Designing a nanobody against an abasic site processing protein

The target is an abasic site processing protein from Alphaproteobacteria: MCNLYSFGSPGRVMDAANKALGGEVKLGAQAGNLAEDYVGADSDGPVIRAAGDGYEIDVLRWGFPPTSPKDKDGKWEPPITNIRNLKSRWWTDVNREYLYEARYRCLVPFSAFAEPVSGKGRENAWFETTKAQGFFAGIWRPWEGDTRLVPVEGKARRQRAQAALELYAFLTTEPNGIVKPIHPKAMPVILTDPADLRDWMSGGEESLRLQRPLGEKGIMLSSA

The starting nanobody, numbered sequentially along its chain, is: QVQLVETGGGLVQPGGSLRLSCTASGFTFSNSAMNWVRQAPGKGLEWLSGINPSGRSAYYADSVKGRFTISRDNAKNTLYLQMNSLQPDDTAVYFCAKNKDSSSYVLISIDNFAYWGQGTQVTVSS

Modelled complex:
């Protein structure tokens, strides 16, 4: 399960997104203020979504609401960062509009993503695309409630408070031959072809065929 | 140095409309979520609406949903509240407010607002 990735710099993301989407991507107000190039689970990250006649890079919170806020032992469930089983009722019914409607589709730019090394405790391996800028196939939604961690005035750590957020998550799939030896459970769905980007952003059931691994020649293990 | 100044209040008949403005200075307006809060006579503070920094996402209390519209013009450092279908129980002092943080989200907790305007009176009466 991918719970950590890097996006590079806002300027580089902007340039790559304009090239891939035909020059109609604008930088949103908050996207230029991102100081960190890494995104962890339940933290803020840049995404590309429709805005008027074009696209905008905005800052959203990584993680959809879990199926229940707490598990059977009363412990808080983590947000859903990765979407694998598109046939579950959670995606076909409860979150259907966010998965199927074009207005809730987004692209998640990345420069590298991390996967845990199987059998190696907390060690991560990093992967990047070999040629073109990669984008995860994402969805987003508005949300309000009191079950998410947010910065709160006068508190050193984030607290659960009544807030309104914009949330995102992205699809995962079976790993390809580059990822599988290191992390056999999953990899993100990665889009690099402009036609695939447009198909994903157009919404609808047909675009879900894009839930497949990127070919092995499109992915490499990072040297670092 | 953060300064928020509300204008546009006044007397209006039931069913009428008003547009409030909040002019901001002393901070980068476009980096901050903004909020409207009111205080009716003899009542506590009530959060009404919030808008994210870009203006793309707006949020409303149930009491005003469908009647009030929050918006912002980041080029003019101005926050707006369009109020339609006003009723006597909308009579209040209206404040714009913000938390200290710059963030992509709207906190719906009045206790987290660090900066407030002085308010503008709205009176809905025959």
């Amino acid at each position: 399960m991918c719970n950590l990735y890097s996006f590079g710099s806002p300027g580089r993301v902007m340039d790559a997104a304009n090239k891939a989407l035909g020059g109609e991507v604008k930088l949103g107000a908050q996207a230029g203020n991102l100081a960190e190039d890494y995104v962890g689970a339940d933290s803020d990250g840049p995404v590309i979504r429709a805005a008027g006649d074009g696209y905008e890079i905005d800052v959203l919170r990584w993680g959809f609401p879990p199926t229940s806020p707490k598990d059977k032992d009363g412990k808080w469930e983590p947000p859903i960062t990765n979407i694998r089983n598109l046939k579950s009722r959670w995606w076909t019914d409860v979150n259907r509009e966010y998965l199927y409607e074009a207005r809730y589709r987004c692209l998640v730019p990345f420069s590298a993503f991390a996967e845990p090394v199987s059998g190696k405790g907390r060690e991560n391996a990093w992967f990047e695309t070999t040629k073109a800028q990669g984008f995860f196939a994402g969805i987003w939604r508005p949300w309000e409630g009191d079950t998410r961690l947010v910065p709160v005035e006068g508190k050193a750590r984030r607290q659960r408070a009544q807030a309104a957020l914009e949330l995102y998550a992205f699809l995962t799939t079976e790993p390809n031959g580059i990822v599988k030896p290191i992390h056999p459970k999953a990899m993100p769905v990665i889009l690099t072809d402009p036609a695939d980007l447009r198909d994903w952003m157009s919404g609808g059931e047909e675009s879900l065929r894009l839930q497949r691994p990127l070919g092995e020649k499109g992915i490499m293990l990072s040297s670092a | 140095q953060v300064q928020l100044v509300e204008t546009g209040g006044g007397l209006v008949q039931p069913g009428g409309s008003l547009r409030l403005s909040c002019t901001a200075s002393g901070f980068t307006f476009s980096n901050s979520a903004m909020n409207w809060v009111r205080q009716a006579p003899g009542k506590g503070l009530e959060w009404l609406s919030g808008i994210n920094p870009s203006g793309r996402s707006a949020y409303y209390a149930d009491s005003v949903k469908g009647r009030f519209t929050i918006s912002r013009d980041n080029a003019k450092n101005t926050l707006y509240l369009q109020m339609n279908s006003l009723q006597p129980d909308d009579t209040a002092v209206y404040f714009c407010a913000k938390n200290k943080d710059s963030s992509s989200y709207v906190l719906i907790s009045i206790d987290n607002f660090a900066y407030w305007g002085q308010g503008t009176q709205v009176t809905v009466s025959s």

All structures and binding effects here are computed rather than measured, and they may be mistaken.

1. Does Y59I/I108L/S109E raise, lower or preserve binding to the target? Prediction: it lowers it. The binder trades an aromatic ring in CDR2 for a branched side chain, while CDR3 has one hydrophobic residue reshaped and gains a negative charge. Neither this candidate nor the starting design can be placed reliably on the target, so contacts cannot explain the drop. The starting design remains the incumbent, the best so far.

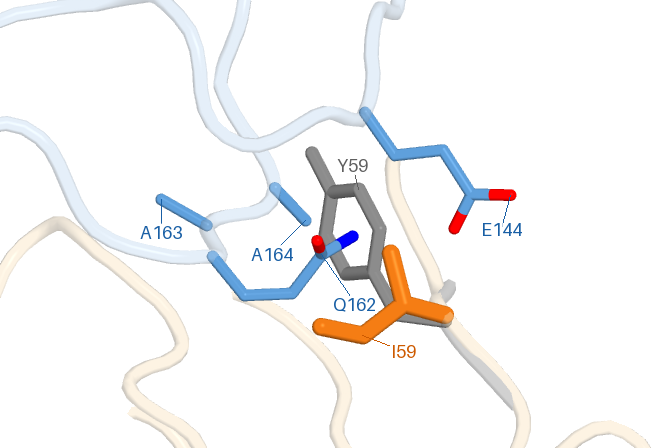
Y59I near target E144, Q162, A163 and A164, with the old binder laid onto the new pose, the old side chain gray, the new one orange and target residues blue. Dashes in these pictures mark polar contacts in a single prediction; a bond that most other predictions lack is treated as absent in the text.

2. A quick check on N31I/S103M/Y105R: gain, loss or wash? Prediction: a loss. Two small polar binder residues, in CDR1 and CDR3, become hydrophobic, and a CDR3 tyrosine gives way to a flexible, positively charged arginine. The binding geometry is still uncertain, leaving no way to say which substitution hurts. None is kept.

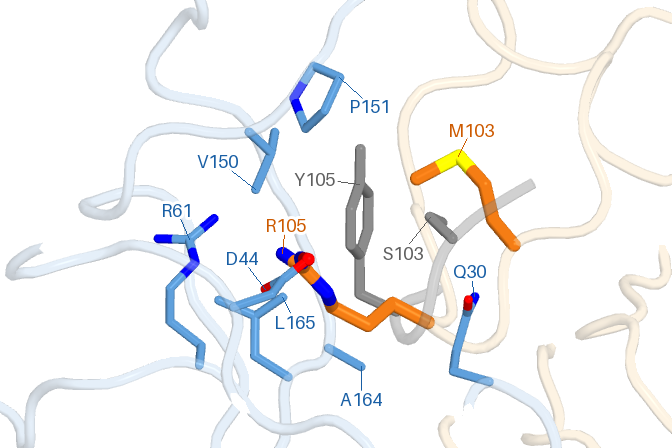
Y105R and S103M with target Q30, D44, R61, V150, P151 and L165.

3. Is R56L/I108R likely to strengthen binding? Prediction: no, it probably weakens it. In effect, a positive charge moves from the binder's CDR2 to its CDR3, and a hydrophobic side chain moves the other way. No trustworthy interface emerges to explain the result, and the incumbent stands.

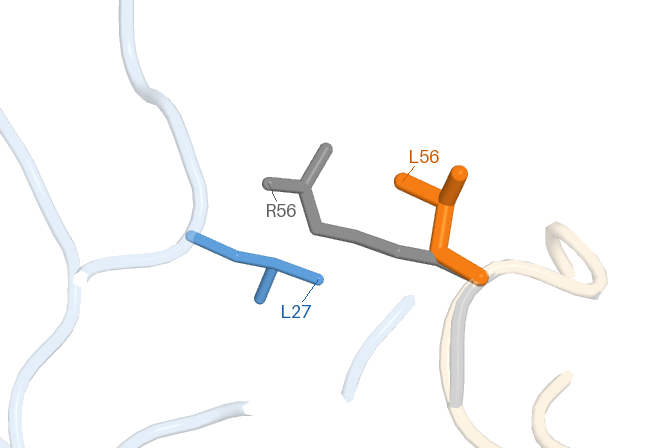
R56L near target L27, with the old binder laid onto the new pose.

4. With N31I/N52E/R56N, would the binder hold the target more firmly? Prediction: no, less firmly. CDR1 loses an amide, and CDR2 becomes more negative by gaining a glutamate and losing an arginine. Since the candidate has no settled position on the target, we cannot tie this chemistry to any contact. We stay with the starting design.

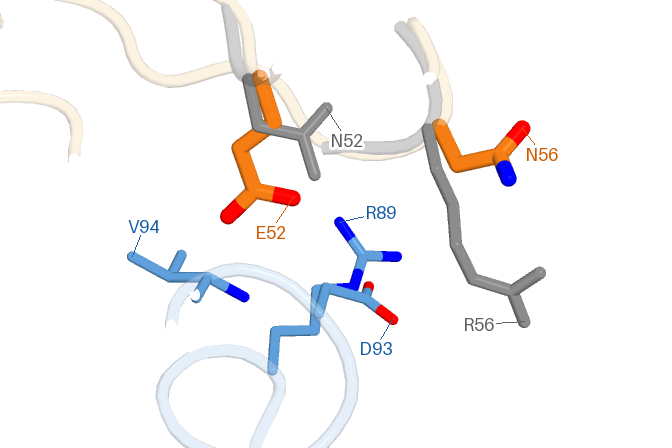
R56N and N52E near target R89, D93 and V94, with the old binder laid onto the new pose.

5. Should we consider N99R/L107Y/I108F a downgrade from the incumbent? Prediction: no, a large upgrade. With these CDR3 substitutions, a well-defined complex appears. Binder Y107 lies against target V150, P151 and A163 and hydrogen-bonds to the backbone of P151. Binder F108 rests on target E144, Q162 and A164, while binder R99 only grazes target P151, V152 and E153. The two rings plausibly offer broader packing surfaces than leucine and isoleucine, and tyrosine adds a hydroxyl able to hydrogen-bond. Because all three substitutions arrive together, they share the credit, and this candidate becomes the incumbent.

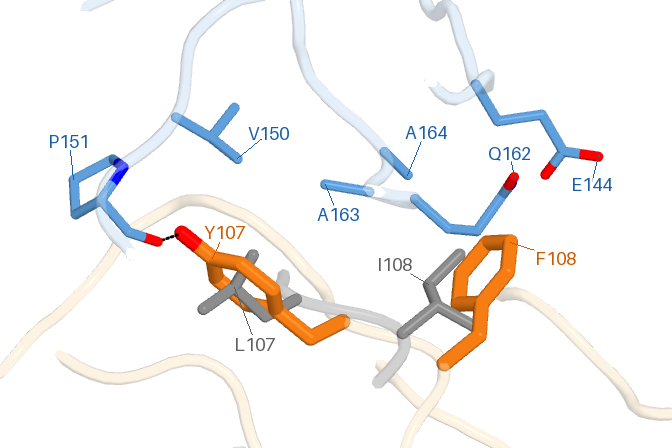
L107Y and I108F with target E144, V150, P151, Q162, A163 and A164.

6. Is binding raised, lowered or preserved by N31I/P53D/Y107D? Prediction: sharply lowered. In the incumbent, binder N31 brushes target A29, Q30 and N33, binder P53 leans on target Q30, and binder Y107 covers the target's V150, P151 and A163. The candidate loses any dependable placement and is set aside. A short, charged aspartate seems ill suited to replace a ring on that nonpolar patch, though the other substitutions may contribute.

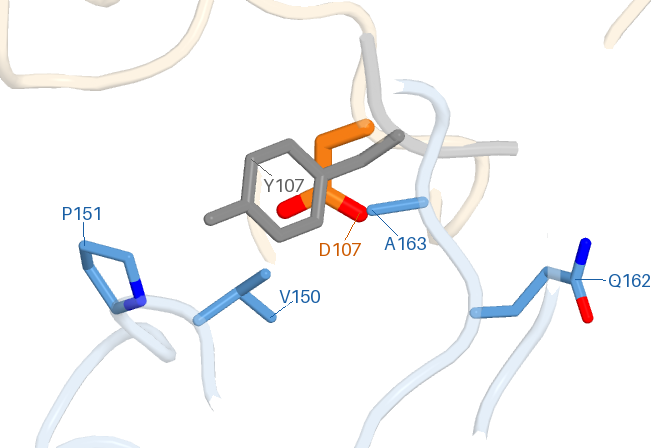
Y107D beside target V150, P151, Q162 and A163, with the candidate laid onto the earlier design's pose.

7. What about R99G/F113L: gain, loss or wash? Prediction: a loss. Glycine gives up binder R99's light contact with target P151, V152 and E153, while binder position 113 has no lasting contact with the target as either residue. So small a change in contacts explains little. Perhaps the larger side chains help CDR3 hold its shape. The incumbent keeps both.

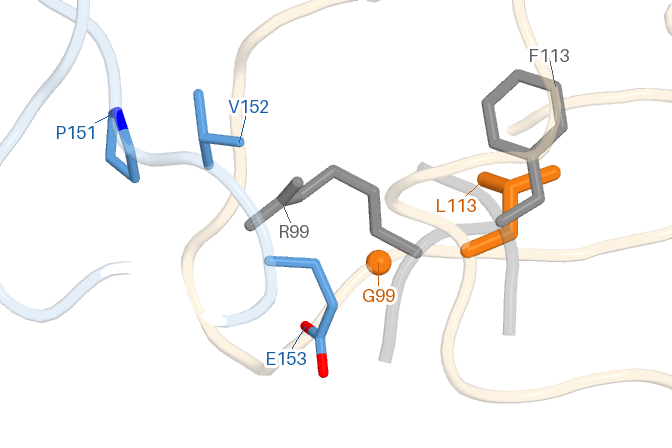
R99G and F113L with target P151, V152 and E153.

8. Is S30M/Y107W likely to tighten binding? Prediction: no, it probably weakens it greatly. Binder S30 in CDR1 only skims target A29, whereas binder Y107 supplies both packing and a hydrogen bond to the target's P151 backbone. After the substitutions, the complex is no longer well defined. Tryptophan is aromatic too, but it is bulkier and carries its hydrogen-bond donor elsewhere, so it may not fit the same spot. The methionine's effect cannot be separated out, and neither substitution goes forward.

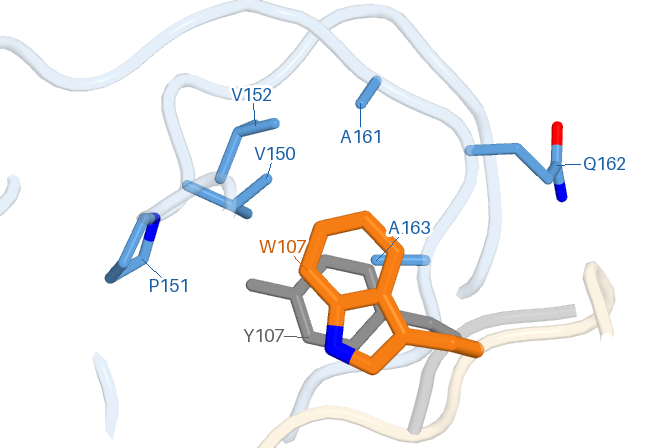
Y107W with target V150, P151, V152, A161, Q162 and A163.

9. Would a binder carrying R56G/S57Y grip the target more firmly? Prediction: no, far less firmly. Binder R56 forms a salt bridge with target D58, hydrogen-bonds to the backbone of target A50 and lies against target R49, despite their like charges. Next door, binder S57 hydrogen-bonds to target E166. Glycine has no side chain to do the arginine's work, and tyrosine may be too large for the serine's place. Either could explain why the candidate finds no reliable position. The incumbent holds.

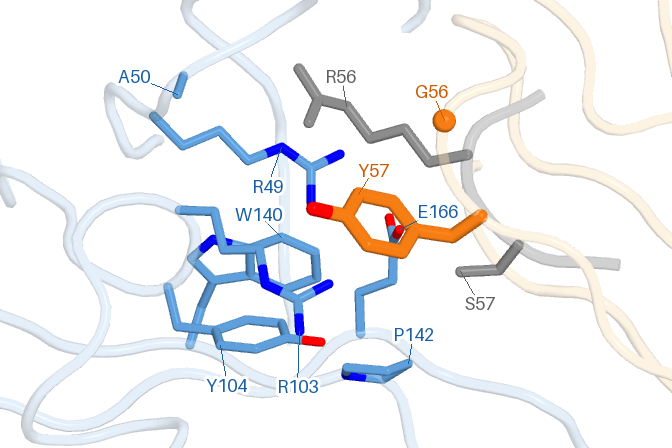
R56G and S57Y with target R49, A50, W140, P142 and E166.

10. Does R56G/R99N count as a downgrade from the incumbent? Prediction: yes, a large one. Binder S57 is retained this time, yet the binding geometry again becomes uncertain. The candidate lacks both the CDR2 arginine that pairs with target D58 and the CDR3 arginine that brushes target P151 to E153. The richer contacts of binder R56 make its removal the likelier cause, although that is an inference. Both arginines stay.

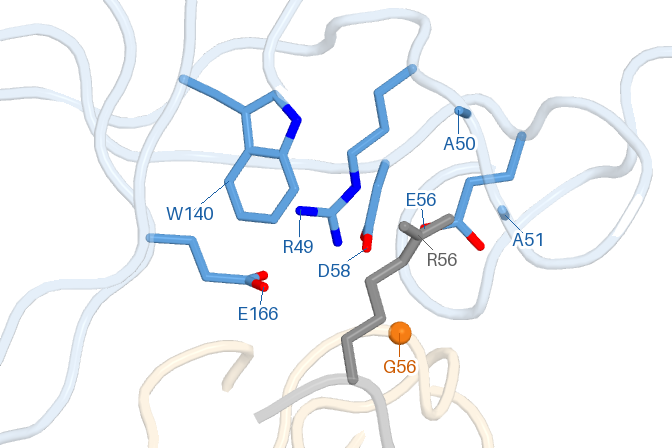
R56G with target R49, A50, E56, D58, W140 and E166.

11. Does K100N/Y107W/N112K raise binding, lower it or leave it alone? Prediction: it lowers it greatly. In the incumbent, binder K100 lightly touches target E153, and binder N112 does the same with target V152 and E153. A new lysine near that glutamate might look attractive, but another lysine is removed, and no convincing complex results. Tryptophan at binder 107 again accompanies a steep fall, adding to the suspicion that the target's P151 patch suits tyrosine's shape. The candidate is dropped.

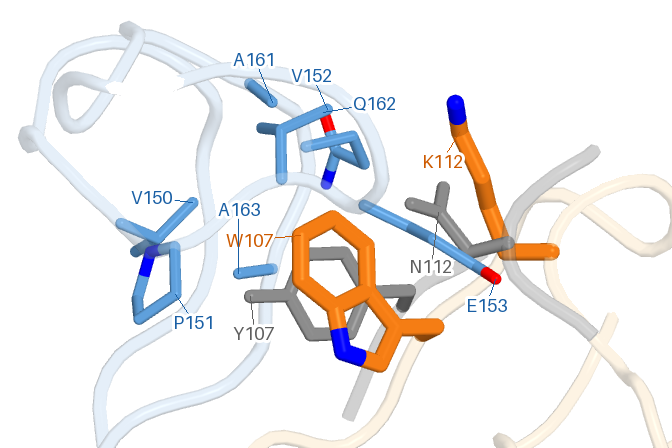
Y107W and N112K with target V150, P151, V152, E153 and A163.

12. A quick check on N52G/S104I: gain, loss or wash? Prediction: a gain. Binder position 52 gives up its hydrogen bond to target E166. Meanwhile, where binder S104 meets only target Q30, isoleucine also reaches target V59, and neighboring binder Y105 gains a hydrogen bond to target R158. Added hydrophobic packing and the new bond plausibly outweigh the lost one, though glycine could also help by letting CDR2 adjust. Both substitutions pass into the new incumbent.

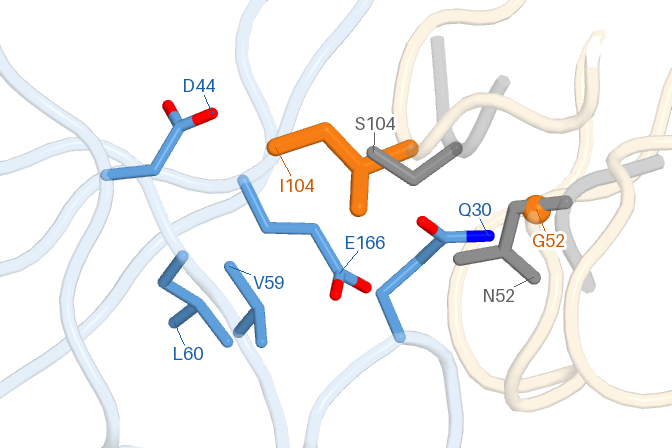
S104I and N52G with target Q30, D44, V59, L60 and E166.

13. Is S102D/S103T likely to strengthen binding? Prediction: yes, likely. Both binder positions make only glancing contact with target Q30, before and after, so the contacts do not explain the improvement. Aspartate adds a negative charge and threonine a branching methyl group, either of which might influence the shape of CDR3. This candidate takes over as the incumbent.

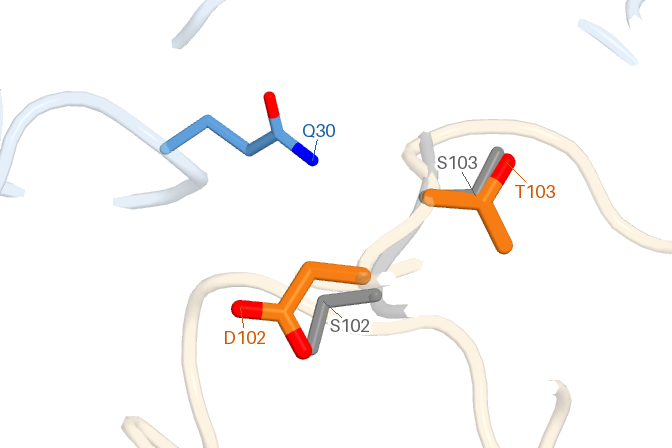
S102D and S103T beside target Q30.

14. Given I104S/D111E, would the binder hold on more firmly? Prediction: no, less firmly. In the incumbent, binder I104 nestles against target Q30, V59 and L60. Serine keeps only the Q30 contact, and the hydrogen bond from binder Y105 to target R158 disappears. Binder E111 just reaches target E153, whereas the shorter aspartate has no steady partner, but two acids are unlikely to attract. Lost hydrophobic packing is a reasonable explanation, and the incumbent is unchanged.

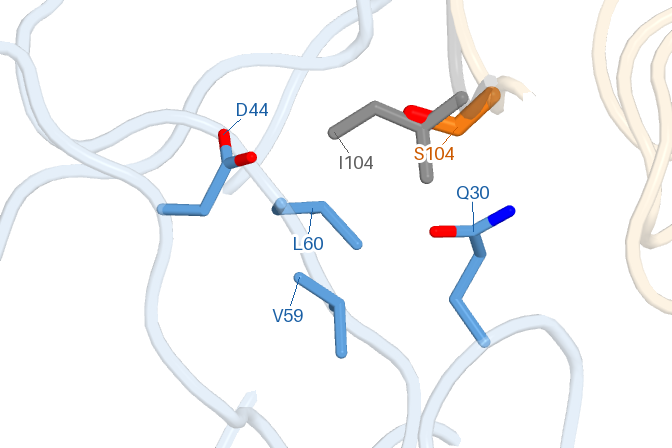
I104S with target Q30, D44, V59 and L60.

15. Should T103S/I104S be considered a step down from the incumbent? Prediction: yes, a large step down. Binder position 103 still grazes target Q30, but serine at 104 reduces the packing against target Q30, V59 and L60 to faint contact with the first two. Binder Y105 again loses its bond to target R158. That bond comes and goes with I104, suggesting that the isoleucine helps position its neighbor. The fall is steeper than with I104S/D111E, which hints at a role for binder T103 without isolating it. The incumbent stays.

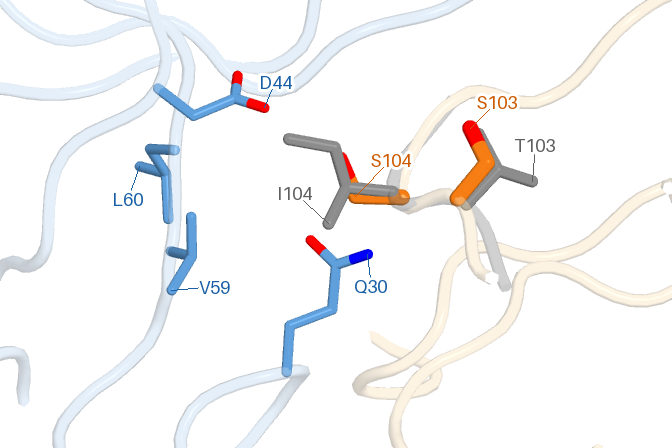
I104S and T103S with target Q30, D44, V59 and L60.

16. Does P53I/S57R/Y107V raise, lower or preserve binding? Prediction: it lowers it steeply. In the incumbent, binder P53 sits against target A29, binder S57 touches and hydrogen-bonds to target E166, and binder Y107 covers target V150 and A163 while bonding to the P151 backbone. The candidate cannot be placed with confidence. Arginine could in principle pair with the glutamate but may be too long here, valine lacks tyrosine's reach and hydroxyl, and removing proline may loosen CDR2. None of the three is adopted.

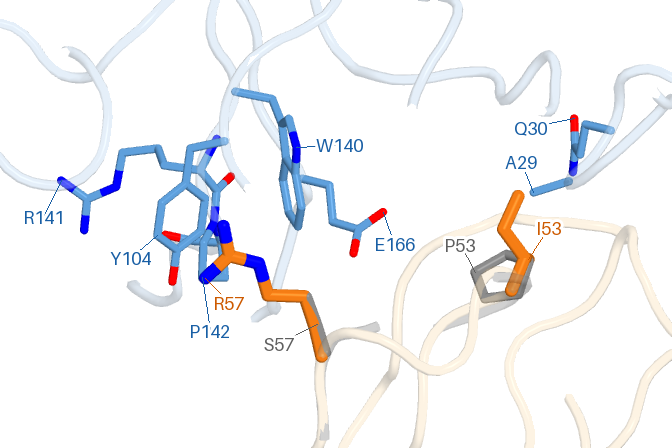
S57R and P53I near target A29, Q30, W140, R141, P142 and E166, with the candidate laid onto the earlier design's pose.

17. Is S54A/R56G/Y107F a gain, a loss or a wash? Prediction: a heavy loss. Binder A54 touches target D58 but forfeits serine's hydrogen bond to target R49. Binder G56 merely brushes target R49 and E166, losing arginine's salt bridges to target E56 and D58, its bond to the A50 backbone and its packing against R49 and W140. Binder F107 still covers target V150 and A163 but, lacking a hydroxyl, makes no bond to P151. Elsewhere, binder N31 loses its bond to the target's Q30 backbone, binder P53 leaves target A29, and binder I104 leaves target L60. A new backbone hydrogen bond from binder S57 to target E166 apparently cannot compensate, and the incumbent stands.

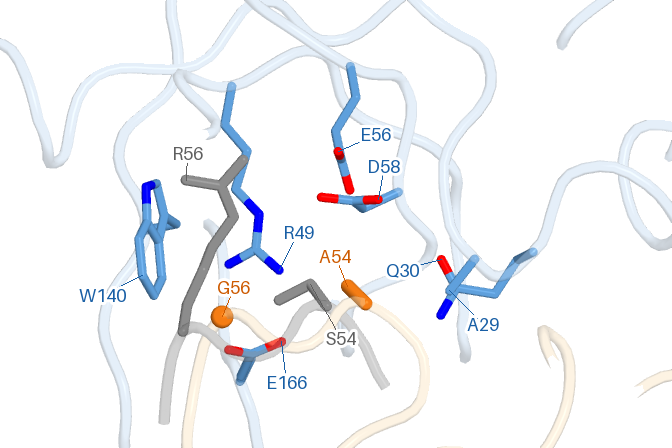
R56G and S54A with target A29, Q30, R49, E56, D58, W140 and E166.

The best design overall is candidate 13, which carries N52G/N99R/S102D/S103T/S104I/L107Y/I108F and is predicted to bind far better than the start: QVQLVETGGGLVQPGGSLRLSCTASGFTFSNSAMNWVRQAPGKGLEWLSGIGPSGRSAYYADSVKGRFTISRDNAKNTLYLQMNSLQPDDTAVYFCAKRKDDTIYVYFSIDNFAYWGQGTQVTVSS

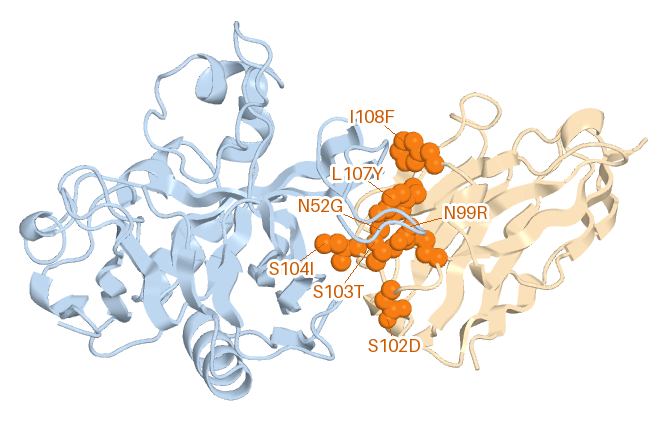
The whole final complex, with the target pale blue, the binder pale orange and the side chains that differ from the start as orange spheres.

What, then, does this target want from a binder? In CDR3, the predictions favor a run of hydrophobic and aromatic residues. Binder I104 provides a branched side chain for target Q30, V59 and L60. Binder Y105 lies against target V150, P151 and L165 and hydrogen-bonds to D44, R61 and R158, while binder V106 pairs backbone to backbone with target A164. Tyrosine at binder 107 offers both a ring and a hydroxyl to the target's P151 region, and phenylalanine at 108 covers target E144, Q162 and A164. Binder D102 and T103 are favored as a pair, for unclear reasons.

In CDR2, the predictions favor mainly polar side chains: arginine at binder 56 for the target's acidic E56 and D58, and small hydroxyl-bearing residues at 54 and 57 for target R49 and E166. Binder P53 and Y59 add packing against target A29 and A164 respectively, and N31 in CDR1 hydrogen-bonds to target Q30.

The predictions disfavor cutting binder R56 back to glycine, shrinking I104 to serine, or replacing Y107, even with another aromatic residue. Each warning rests on several candidates, but always ones that carry other substitutions too.